Designing an antibody Fv against a DUF433 domain-containing protein

The target was a DUF433 domain-containing protein from Cyanophyceae: MAWSLPQLRDSVLGDRPVITGTRVSVQRVAAWYKMGLNAEAIVERMGNLNLAQVYAALTYYHANRAEIEGYLSN

The starting Fv, numbered sequentially along each chain, was: VH: DVQLVESGGGLVQPGGSRKLSCAASGFPFKYRSMHWVRQAPEKGLEWVAYINKNGSKIYYADTVKGRFTISRDNPKNTLFLQMTSLRSEDTAMYYCARTEVLDAGEVYVMDVWGAGTTVTVSS VL: DIQLTQSPASLAVSLGQRVTISCRASESVDDDNAKGLQWYQQKPGQPPKLLIYAASNLHSGVPARFSGSGSGTDFSLNIHPVEEDDIAMYFCQQFSSTGATFGGGTKLEIK

Folding the sequences together gives this model.
């Protein structure tokens, strides 16, 4: 059995973190989270995401808050 | 007002070199990724190069790889394109363009363009 | 990488008519990626100007007579009613992971 976690990648042109296999940015997941949605609600809103992917994005956000908050305010 | 102004064009012999500049004003240049796009006379648009805000990601069109170098000086709000080994096919109007990121960081556009500077490669 | 093929290459229409310009991509640009297809207008002697982003969204200040649609590999720009001010070249554009591509362009004239 291989251990695997959802991966993040650079967006087109390497600009921002995005969930691998999707075009969904960490910034978008963080925006919904900050509006009060829990991970399960975000999964329902975002369609093709699973819960592990949402948690990977939120983990990145919490570990890199200054970066992601910078994107949200710009 | 937001503005991009290209300069440094002109007539150049084949095999020659030229450095283009793009002066940015009216916005915080250091937070914006940038492109060079060119247009040969009576032709369509051809993307040339990209540089992200801190220069850590740089991409080139295959037609210019190894000959052109994109760079930026963020304190001076200036984007550059160093061109070498110029060919007649490089004759074009060169535009710089600012990247805008829309839709929560997921949509990239070129929202502000300069008026362009012409490079003519002629023997 | 992804090639964008526009059609027609040129057309002339009467004022008030509807124009449809097609852009076909060699690979899907919207398996969650429809947001990567843009339309630009370039009037004679001017730089390009953004019209439509993410296939169907009007950029700020663009008149409502412009609209965009499509998904996958097939996209359209529609202009209705056509006005004198719309004489221009029109280009579709997409981003890849390491670059960008423009379509070959469509020249619109008023007859």
């Amino acid at each position: 059995m291989a251990w695997s976690l959802p991966q993040l990648r650079d967006s087109v042109l390497g600009d921002r973190p995005v969930i691998t296999g999707t075009r969904v940015s960490v910034q978008r997941v963080a925006a919904w989270y900050k509006m009060g949605l829990n991970a399960e609600a975000i999964v329902e809103r975002m369609g093709n995401l699973n819960l592990a992917q949402v948690y990977a994005a939120l983990t990145y956000y919490h570990a890199n808050r200054a970066e992601i908050e910078g994107y949200l305010s710009n | 007002d937001v503005q991009l102004v290209e300069s440094g064009g002109g007539l150049v012999q084949p095999g020659g070199s030229r450095k283009l500049s793009c002066a940015a004003s009216g916005f915080p240049f250091k937070y914006r990724s940038m492109h060079w796009v060119r247009q040969a006379p009576e032709k369509g648009l051809e993307w040339v190069a990209y540089i992200n805000k801190n220069g850590s990601k740089i991409y080139y069109a295959d037609t210019v790889k190894g000959r052109f170098t994109i760079s930026r000086d963020n304190p001076k709000n200036t984007l550059f394109l160093q061109m070498t080994s110029l060919r007649s096919e490089d004759t074009a109007m060169y535009y710089c363009a600012r990247t805008e990121v829309l839709d929560a960081g997921e949509v990239y556009v070129m929202d502000v363009w300069g008026a362009g500077t012409t490079v003519t490669v002629s023997s | 990488d992804i090639q964008l093929t526009q059609s027609p290459a040129s057309l002339a229409v009467s004022l008030g008519q509807r124009v449809t310009i097609s852009c076909r991509a060699s690979e899907s640009v919207d398996d969650d990626n429809a947001k990567g297809l843009q339309w630009y207008q370039q009037k004679p002697g001017q730089p390009p100007k953004l019209l439509i982003y993410a296939a169907s969204n009007l950029h700020s200040g663009v008149p409502a007579r412009f609209s965009g649609s499509g998904s996958g590999t097939d996209f359209s720009l529609n202009i209705h009613p056509v006005e004198e001010d719309d004489i221009a070249m029109y280009f579709c554009q997409q981003f890849s992971s390491t670059g960008a591509t423009f379509g070959g362009g469509t020249k619109l004239e008023i007859k």

All structures and binding outcomes here were predicted by computation, and none was measured.

The predicted affinity of the first candidate, with asparagine in place of heavy-chain Thr99 in CDR-H3, probably trailed that of the starting design. Neither version could be placed reliably on the target, so no contacts explained the difference. Threonine stayed.

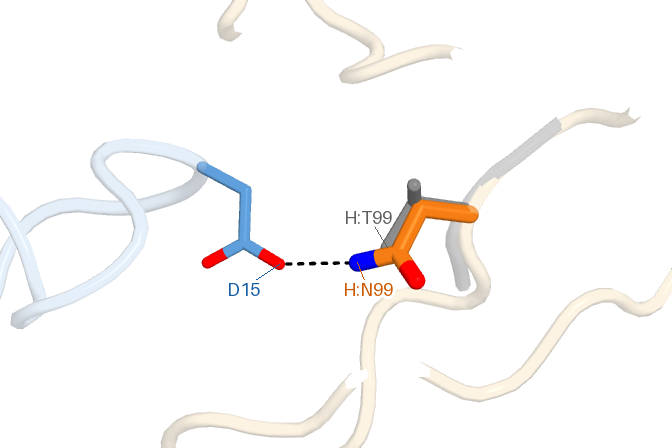
Asparagine in place of heavy-chain Thr99 near target Asp15, with the old side chain gray, the new one orange and target residues blue. Here and below, any dashes link polar atoms that lie close in one sampled model; some don't hold up in repeat predictions, and the text doesn't count them.

Carrying glycine in place of light-chain Asn33 in CDR-L1, the binder was expected to attach less firmly. Glycine may have made the loop too flexible, but again there was no dependable complex to inspect. The swap was dropped.

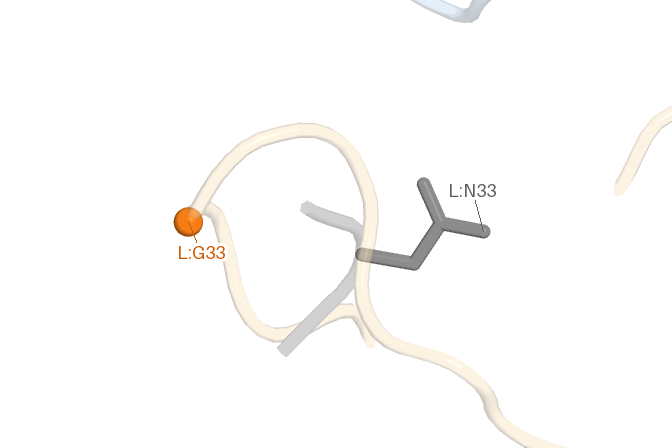
Glycine in place of light-chain Asn33.

Leucine in place of heavy-chain Val101 in CDR-H3, together with methionine in place of light-chain Phe95 in CDR-L3, seemed to help predicted binding greatly. The Fv now settled into a defined position, where Leu101 lay against target Arg16 and Met95 just grazed target Leu13. Leucine reaches farther than valine, which may have suited the hydrocarbon stretch of the arginine, although neither swap could be credited alone. Both were carried forward.

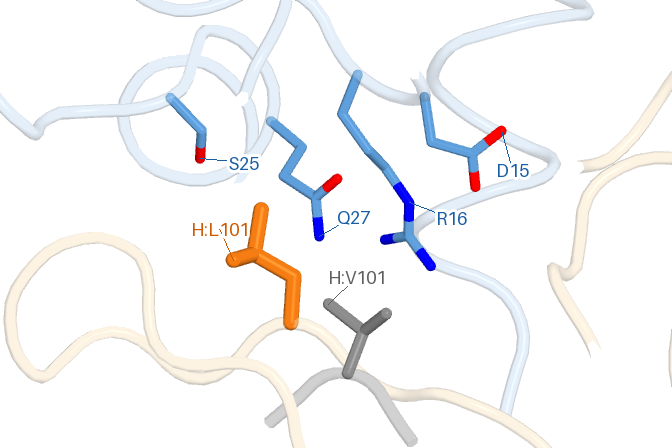
Leucine in place of heavy-chain Val101, with target Asp15, Arg16, Ser25 and Gln27.

The predicted outcome of tyrosines in place of heavy-chain Asp103 and Glu106, both in CDR-H3, was a large loss of binding. Asp103 had rested against target Arg28 and hydrogen-bonded to it through its own backbone. Glu106 had formed a salt bridge with target Arg9, a hydrogen bond to the backbone of target Val12, and close contacts with target Ser11, Val12 and Arg23. With two bulky, neutral rings replacing those acids, no reliable complex emerged, plausibly because this arginine-rich surface favored negative charge. Both acids stayed.

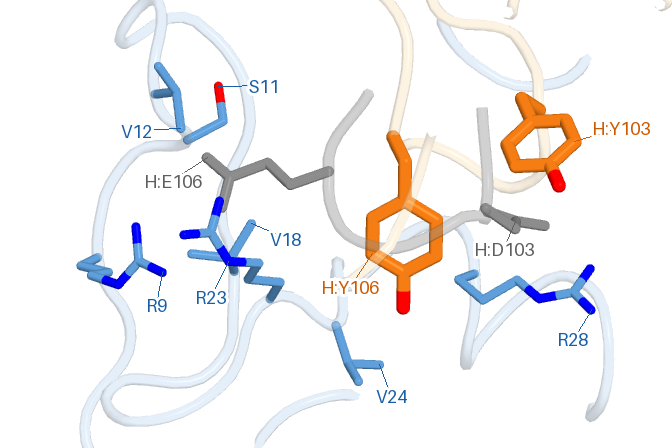
Tyrosines in place of heavy-chain Asp103 and Glu106, with target residues including Arg9, Val12, Arg23 and Arg28.

Leucine in place of light-chain Asp32 in CDR-L1 was predicted to be roughly neutral for binding. The aspartate had no consistent partner at this stage. The leucine hydrogen-bonded to target Arg23 through its own backbone, and heavy-chain Asp103 gained a salt bridge with target Arg28. These additions brought no clear advantage, and the swap was not kept.

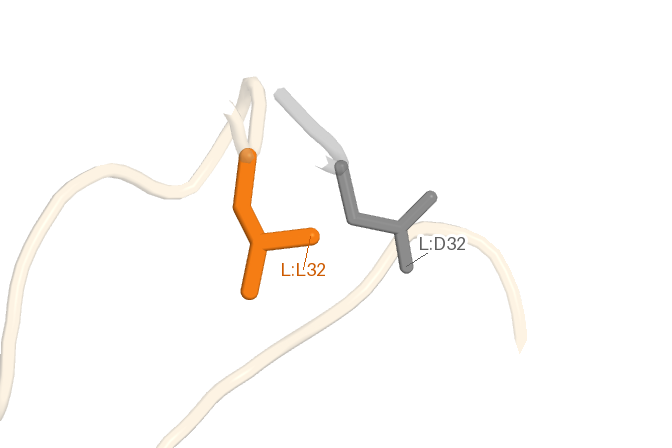
Leucine in place of light-chain Asp32.

For modelled engagement of the target, the outcome of leucine in place of heavy-chain Tyr108 in CDR-H3 was an improvement. Tyrosine had hydrogen-bonded to target Ser11 and leaned on Ser11 and Leu13, whereas leucine nestled against target Val12, Leu13 and Asp15. Heavy-chain Lys57 and Tyr59 also closed on target Leu13, and heavy-chain Glu106 reached target Val18. In exchange, heavy-chain Lys53 lost its hydrogen bonds with target Asp15, and heavy-chain Asp103 its packing against target Arg28. The smaller side chain perhaps let the target's hydrophobic loop seat more snugly. This became the best design so far.

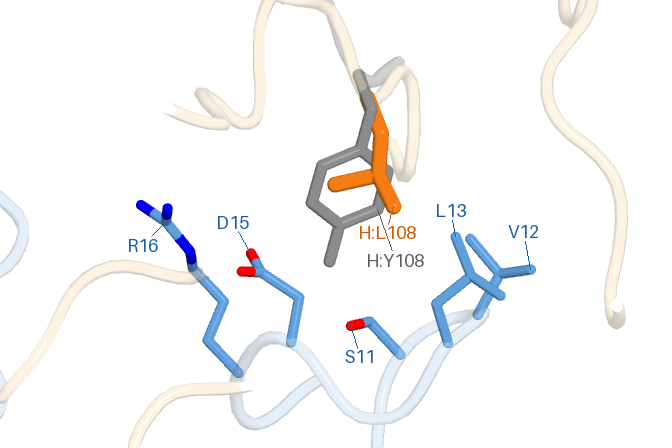
Leucine in place of heavy-chain Tyr108, with target Ser11, Val12, Leu13, Asp15 and Arg16.

The computed affinity conferred by asparagine in place of heavy-chain Leu101 fell far below that of the best design so far. Leucine had covered target Arg16, and without it the Fv no longer docked convincingly. A short polar amide was presumably a poor substitute for that nonpolar surface, so leucine stayed.

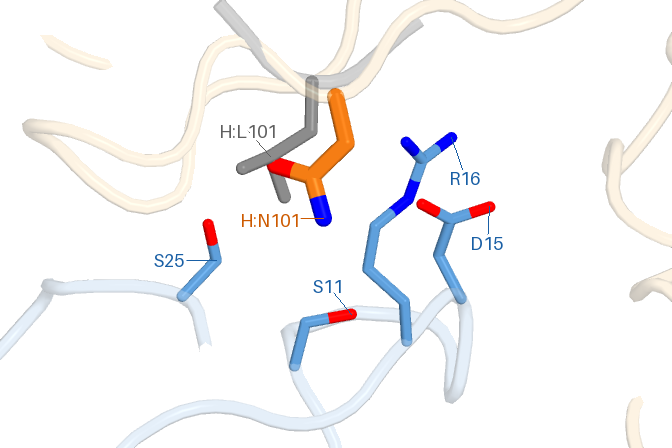
Asparagine in place of heavy-chain Leu101, with target Ser11, Asp15, Arg16 and Ser25.

Carrying asparagine in place of heavy-chain Thr99 and valine in place of light-chain Ala34 in CDR-L1, the binder was predicted to attach more firmly. Threonine had only brushed target Asp15 and Arg16, while asparagine hydrogen-bonded to Asp15, a natural partner for its amide. Valine reached target Arg23, where the smaller alanine had made no lasting contact. Heavy-chain Lys53 also gained a salt bridge with target Glu67, and heavy-chain Asp103 again rested on target Arg28. Asparagine alone had probably hurt the starting design, so the gain could have come from valine, from asparagine in its new surroundings, or from both. Both were kept.

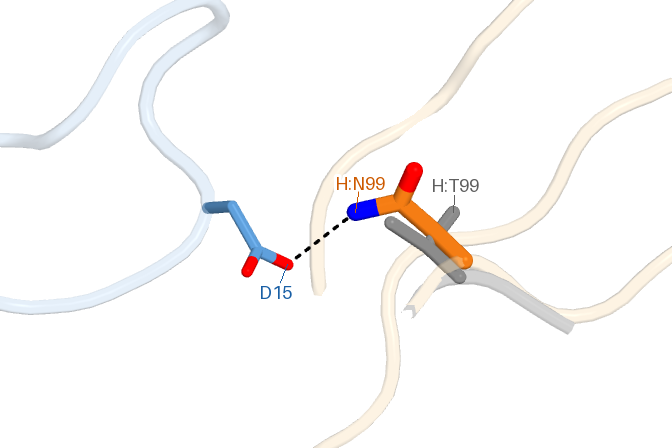
Asparagine in place of heavy-chain Thr99, with target Asp15.

Putting tyrosine back in place of heavy-chain Leu108 seemed to hurt predicted binding badly. The hydrogen bond to target Ser11 returned and contact with target Val12 and Asp15 remained, but this position lost its hold on target Leu13. So did heavy-chain Lys57, while heavy-chain Glu106 came away from target Val18. Tested in both directions, the fit around this loop appeared to matter more than the hydroxyl's bond. Leucine stayed.

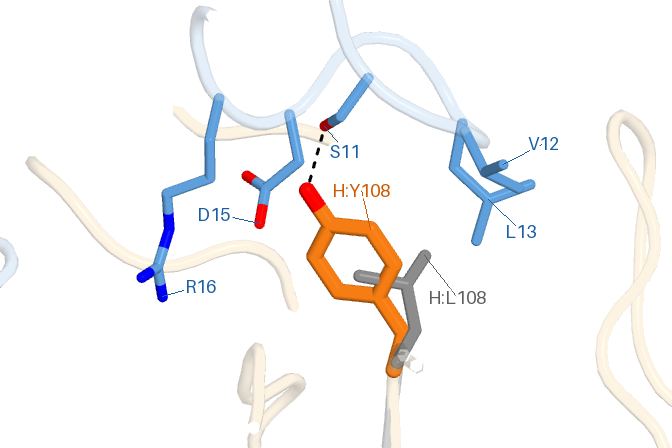
Tyrosine in place of heavy-chain Leu108, with target Ser11, Val12, Leu13, Asp15 and Arg16.

The computed outcome of tyrosine in place of heavy-chain Asp103, this time alone, was a large loss of binding. The tyrosine lay against target Gln27 and Arg28 and hydrogen-bonded to Gln27, but the backbone hydrogen bond to Arg28 disappeared, as did the contact between heavy-chain Glu106 and target Val18. The new contacts apparently could not replace a small acid beside an arginine, and aspartate was retained.

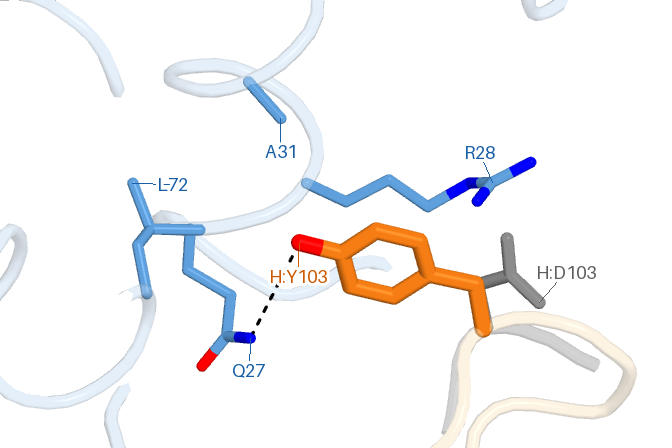
Tyrosine in place of heavy-chain Asp103, with target Gln27, Arg28, Ala31 and Leu72.

Aspartate in place of light-chain Gly36 in CDR-L1, paired with leucine in place of light-chain Met95, was predicted to be unfavorable for binding. Glycine had made no stable contact, and aspartate only skimmed target Arg23. Methionine by now sat against target Leu13, and leucine touched both that residue and target Val12. However, heavy-chain Glu106 lost its contact with target Ser11 and its bond to the target Val12 backbone, and heavy-chain Val2 left target Asn74. Those losses may have outweighed the added packing. Neither swap was kept.

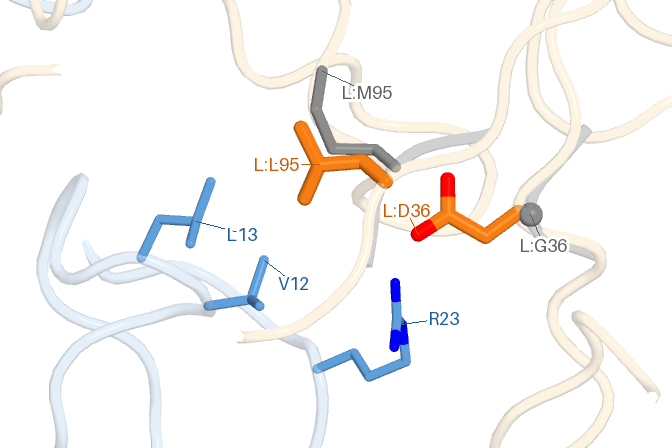
Aspartate in place of light-chain Gly36 and leucine in place of light-chain Met95, with target Val12, Leu13 and Arg23.

With leucine in place of light-chain Asp32 and aspartate in place of light-chain Gly36, the outcome for modelled engagement was a large loss. Asp32 now had a salt bridge with target Arg23, which leucine traded for packing against target Thr22 and Arg23, while Asp36 hardly reached that arginine. Heavy-chain Lys57 left target Leu13, and heavy-chain Asn99 and Glu106 lost their hydrogen bonds to target Asp15 and Val12, respectively. The once-neutral leucine swap may have become costly with a salt bridge at stake, though the pairing left that uncertain. Both were discarded.

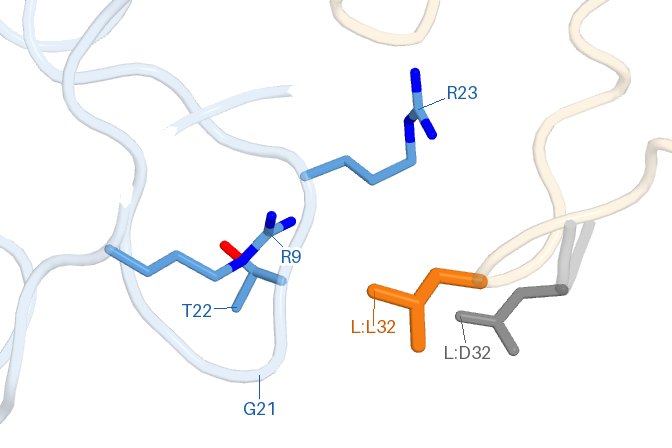
Leucine in place of light-chain Asp32, with target Arg9, Gly21, Thr22 and Arg23.

The expected affinity conferred by aspartate in place of light-chain Gly36 and alanine in place of light-chain His59 in CDR-L2 trailed that of the best design so far. Neither position held the target before or after, which suggested an indirect effect. Heavy-chain Glu106 gained a backbone hydrogen bond to target Arg23 but gave up its salt bridge with target Arg9, its contact with target Ser11 and its bond to target Val12. The candidate was set aside.

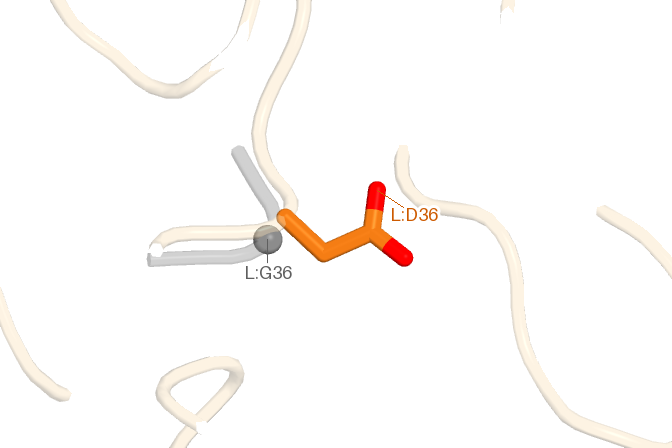
Aspartate in place of light-chain Gly36.

Carrying aspartate in place of light-chain Gly36 and asparagine in place of light-chain Thr98 in CDR-L3, the binder was predicted to attach less firmly. Position 98 only grazed target Leu13 either way, Asp36 found no steady partner, and heavy-chain Glu106 changed contacts just as in the previous candidate. Each candidate containing Asp36 had lost the bond from Glu106 to target Val12, so added bulk or charge there may have disturbed CDR-H3, although that swap was never tested alone. Neither swap was adopted.

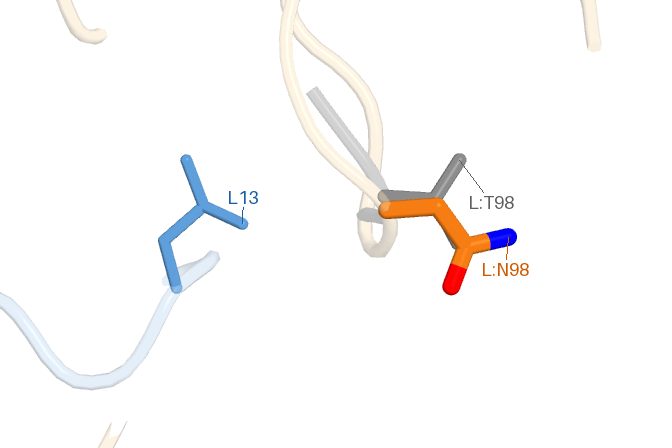
Asparagine in place of light-chain Thr98, with target Leu13.

Leucine in place of heavy-chain Tyr50 in CDR-H2, with isoleucine in place of heavy-chain Leu108, seemed to hurt predicted binding severely. Tyr50 had both pressed against target Leu13 and hydrogen-bonded to its backbone, while Leu108 had contacted target Val12, Leu13 and Asp15. The new candidate had no trustworthy placement. Losing the tyrosine's ring and hydroxyl, branching closer to the backbone at 108, or both could have spoiled the fit, and the pair was dropped.

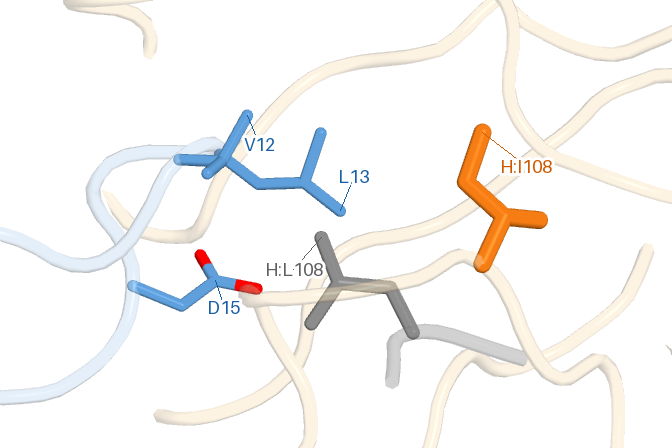
Isoleucine in place of heavy-chain Leu108, with target Val12, Leu13 and Asp15.

Tyrosine in place of heavy-chain Phe27 and alanine in place of heavy-chain Ser33, both in CDR-H1, were together strongly unfavorable for predicted binding. Either ring at 27 made only glancing contact with target Asn74, though heavy-chain Val2 lost its packing there. Serine had hydrogen-bonded to target Asp15, which alanine, lacking a hydroxyl, merely brushed. That missing bond was a plausible cause, but the swaps were not separated. Neither was kept.

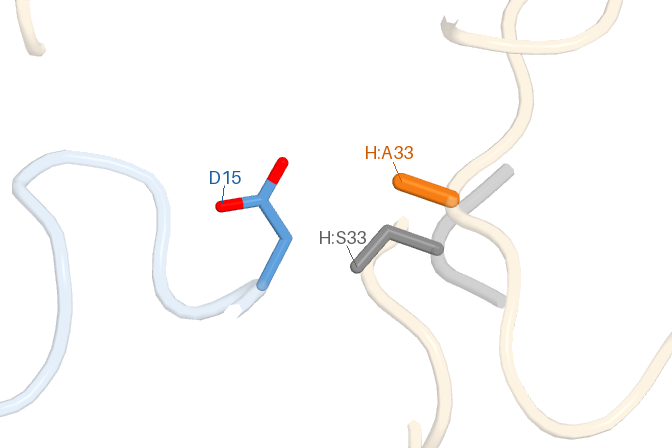
Alanine in place of heavy-chain Ser33, with target Asp15.

The best design overall carried heavy-chain Asn99, Leu101 and Leu108 with light-chain Val34 and Met95. It had a confidently modelled interface and was predicted to bind far better than the starting Fv.

Its sequence was: VH: DVQLVESGGGLVQPGGSRKLSCAASGFPFKYRSMHWVRQAPEKGLEWVAYINKNGSKIYYADTVKGRFTISRDNPKNTLFLQMTSLRSEDTAMYYCARNELLDAGEVLVMDVWGAGTTVTVSS VL: DIQLTQSPASLAVSLGQRVTISCRASESVDDDNVKGLQWYQQKPGQPPKLLIYAASNLHSGVPARFSGSGSGTDFSLNIHPVEEDDIAMYFCQQMSSTGATFGGGTKLEIK

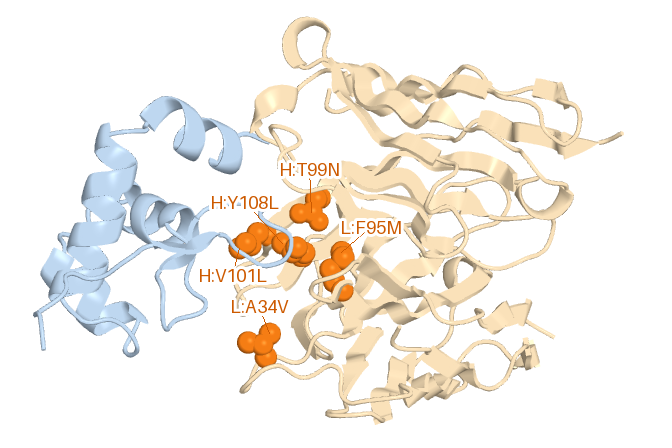
The whole final complex, with the target pale blue, the binder pale orange and side chains that differ from the start as orange spheres.

The predictions favored a binder that surrounded the target loop from Ser11 to Arg16. Target Leu13 was held by heavy-chain Tyr50, Lys57, Tyr59 and Leu108 and by light-chain Met95, with leucine preferred over tyrosine at heavy-chain 108. Target Asp15 took small hydrogen-bond donors at heavy-chain 33 and 99, while target Arg16 took a nonpolar leucine at heavy-chain 101 and a salt bridge from heavy-chain Glu100. Farther out, heavy-chain Tyr31 and Lys53 met the target helix around Glu67 and Tyr71, though neither was varied.

They also favored acids facing the other target arginines: heavy-chain Glu106 at Arg9 and Arg23, heavy-chain Asp103 beside Arg28, and light-chain Asp31 and Asp32 at Arg23, with light-chain Val34 packed alongside. The clearest things to avoid were asparagine at heavy-chain 101 and tyrosine at heavy-chain 103 or 108. On the weaker evidence of paired swaps, the predictions also favored keeping glycine at light-chain 36 and preserving the hydrogen-bonding side chains at heavy-chain 33 and 50.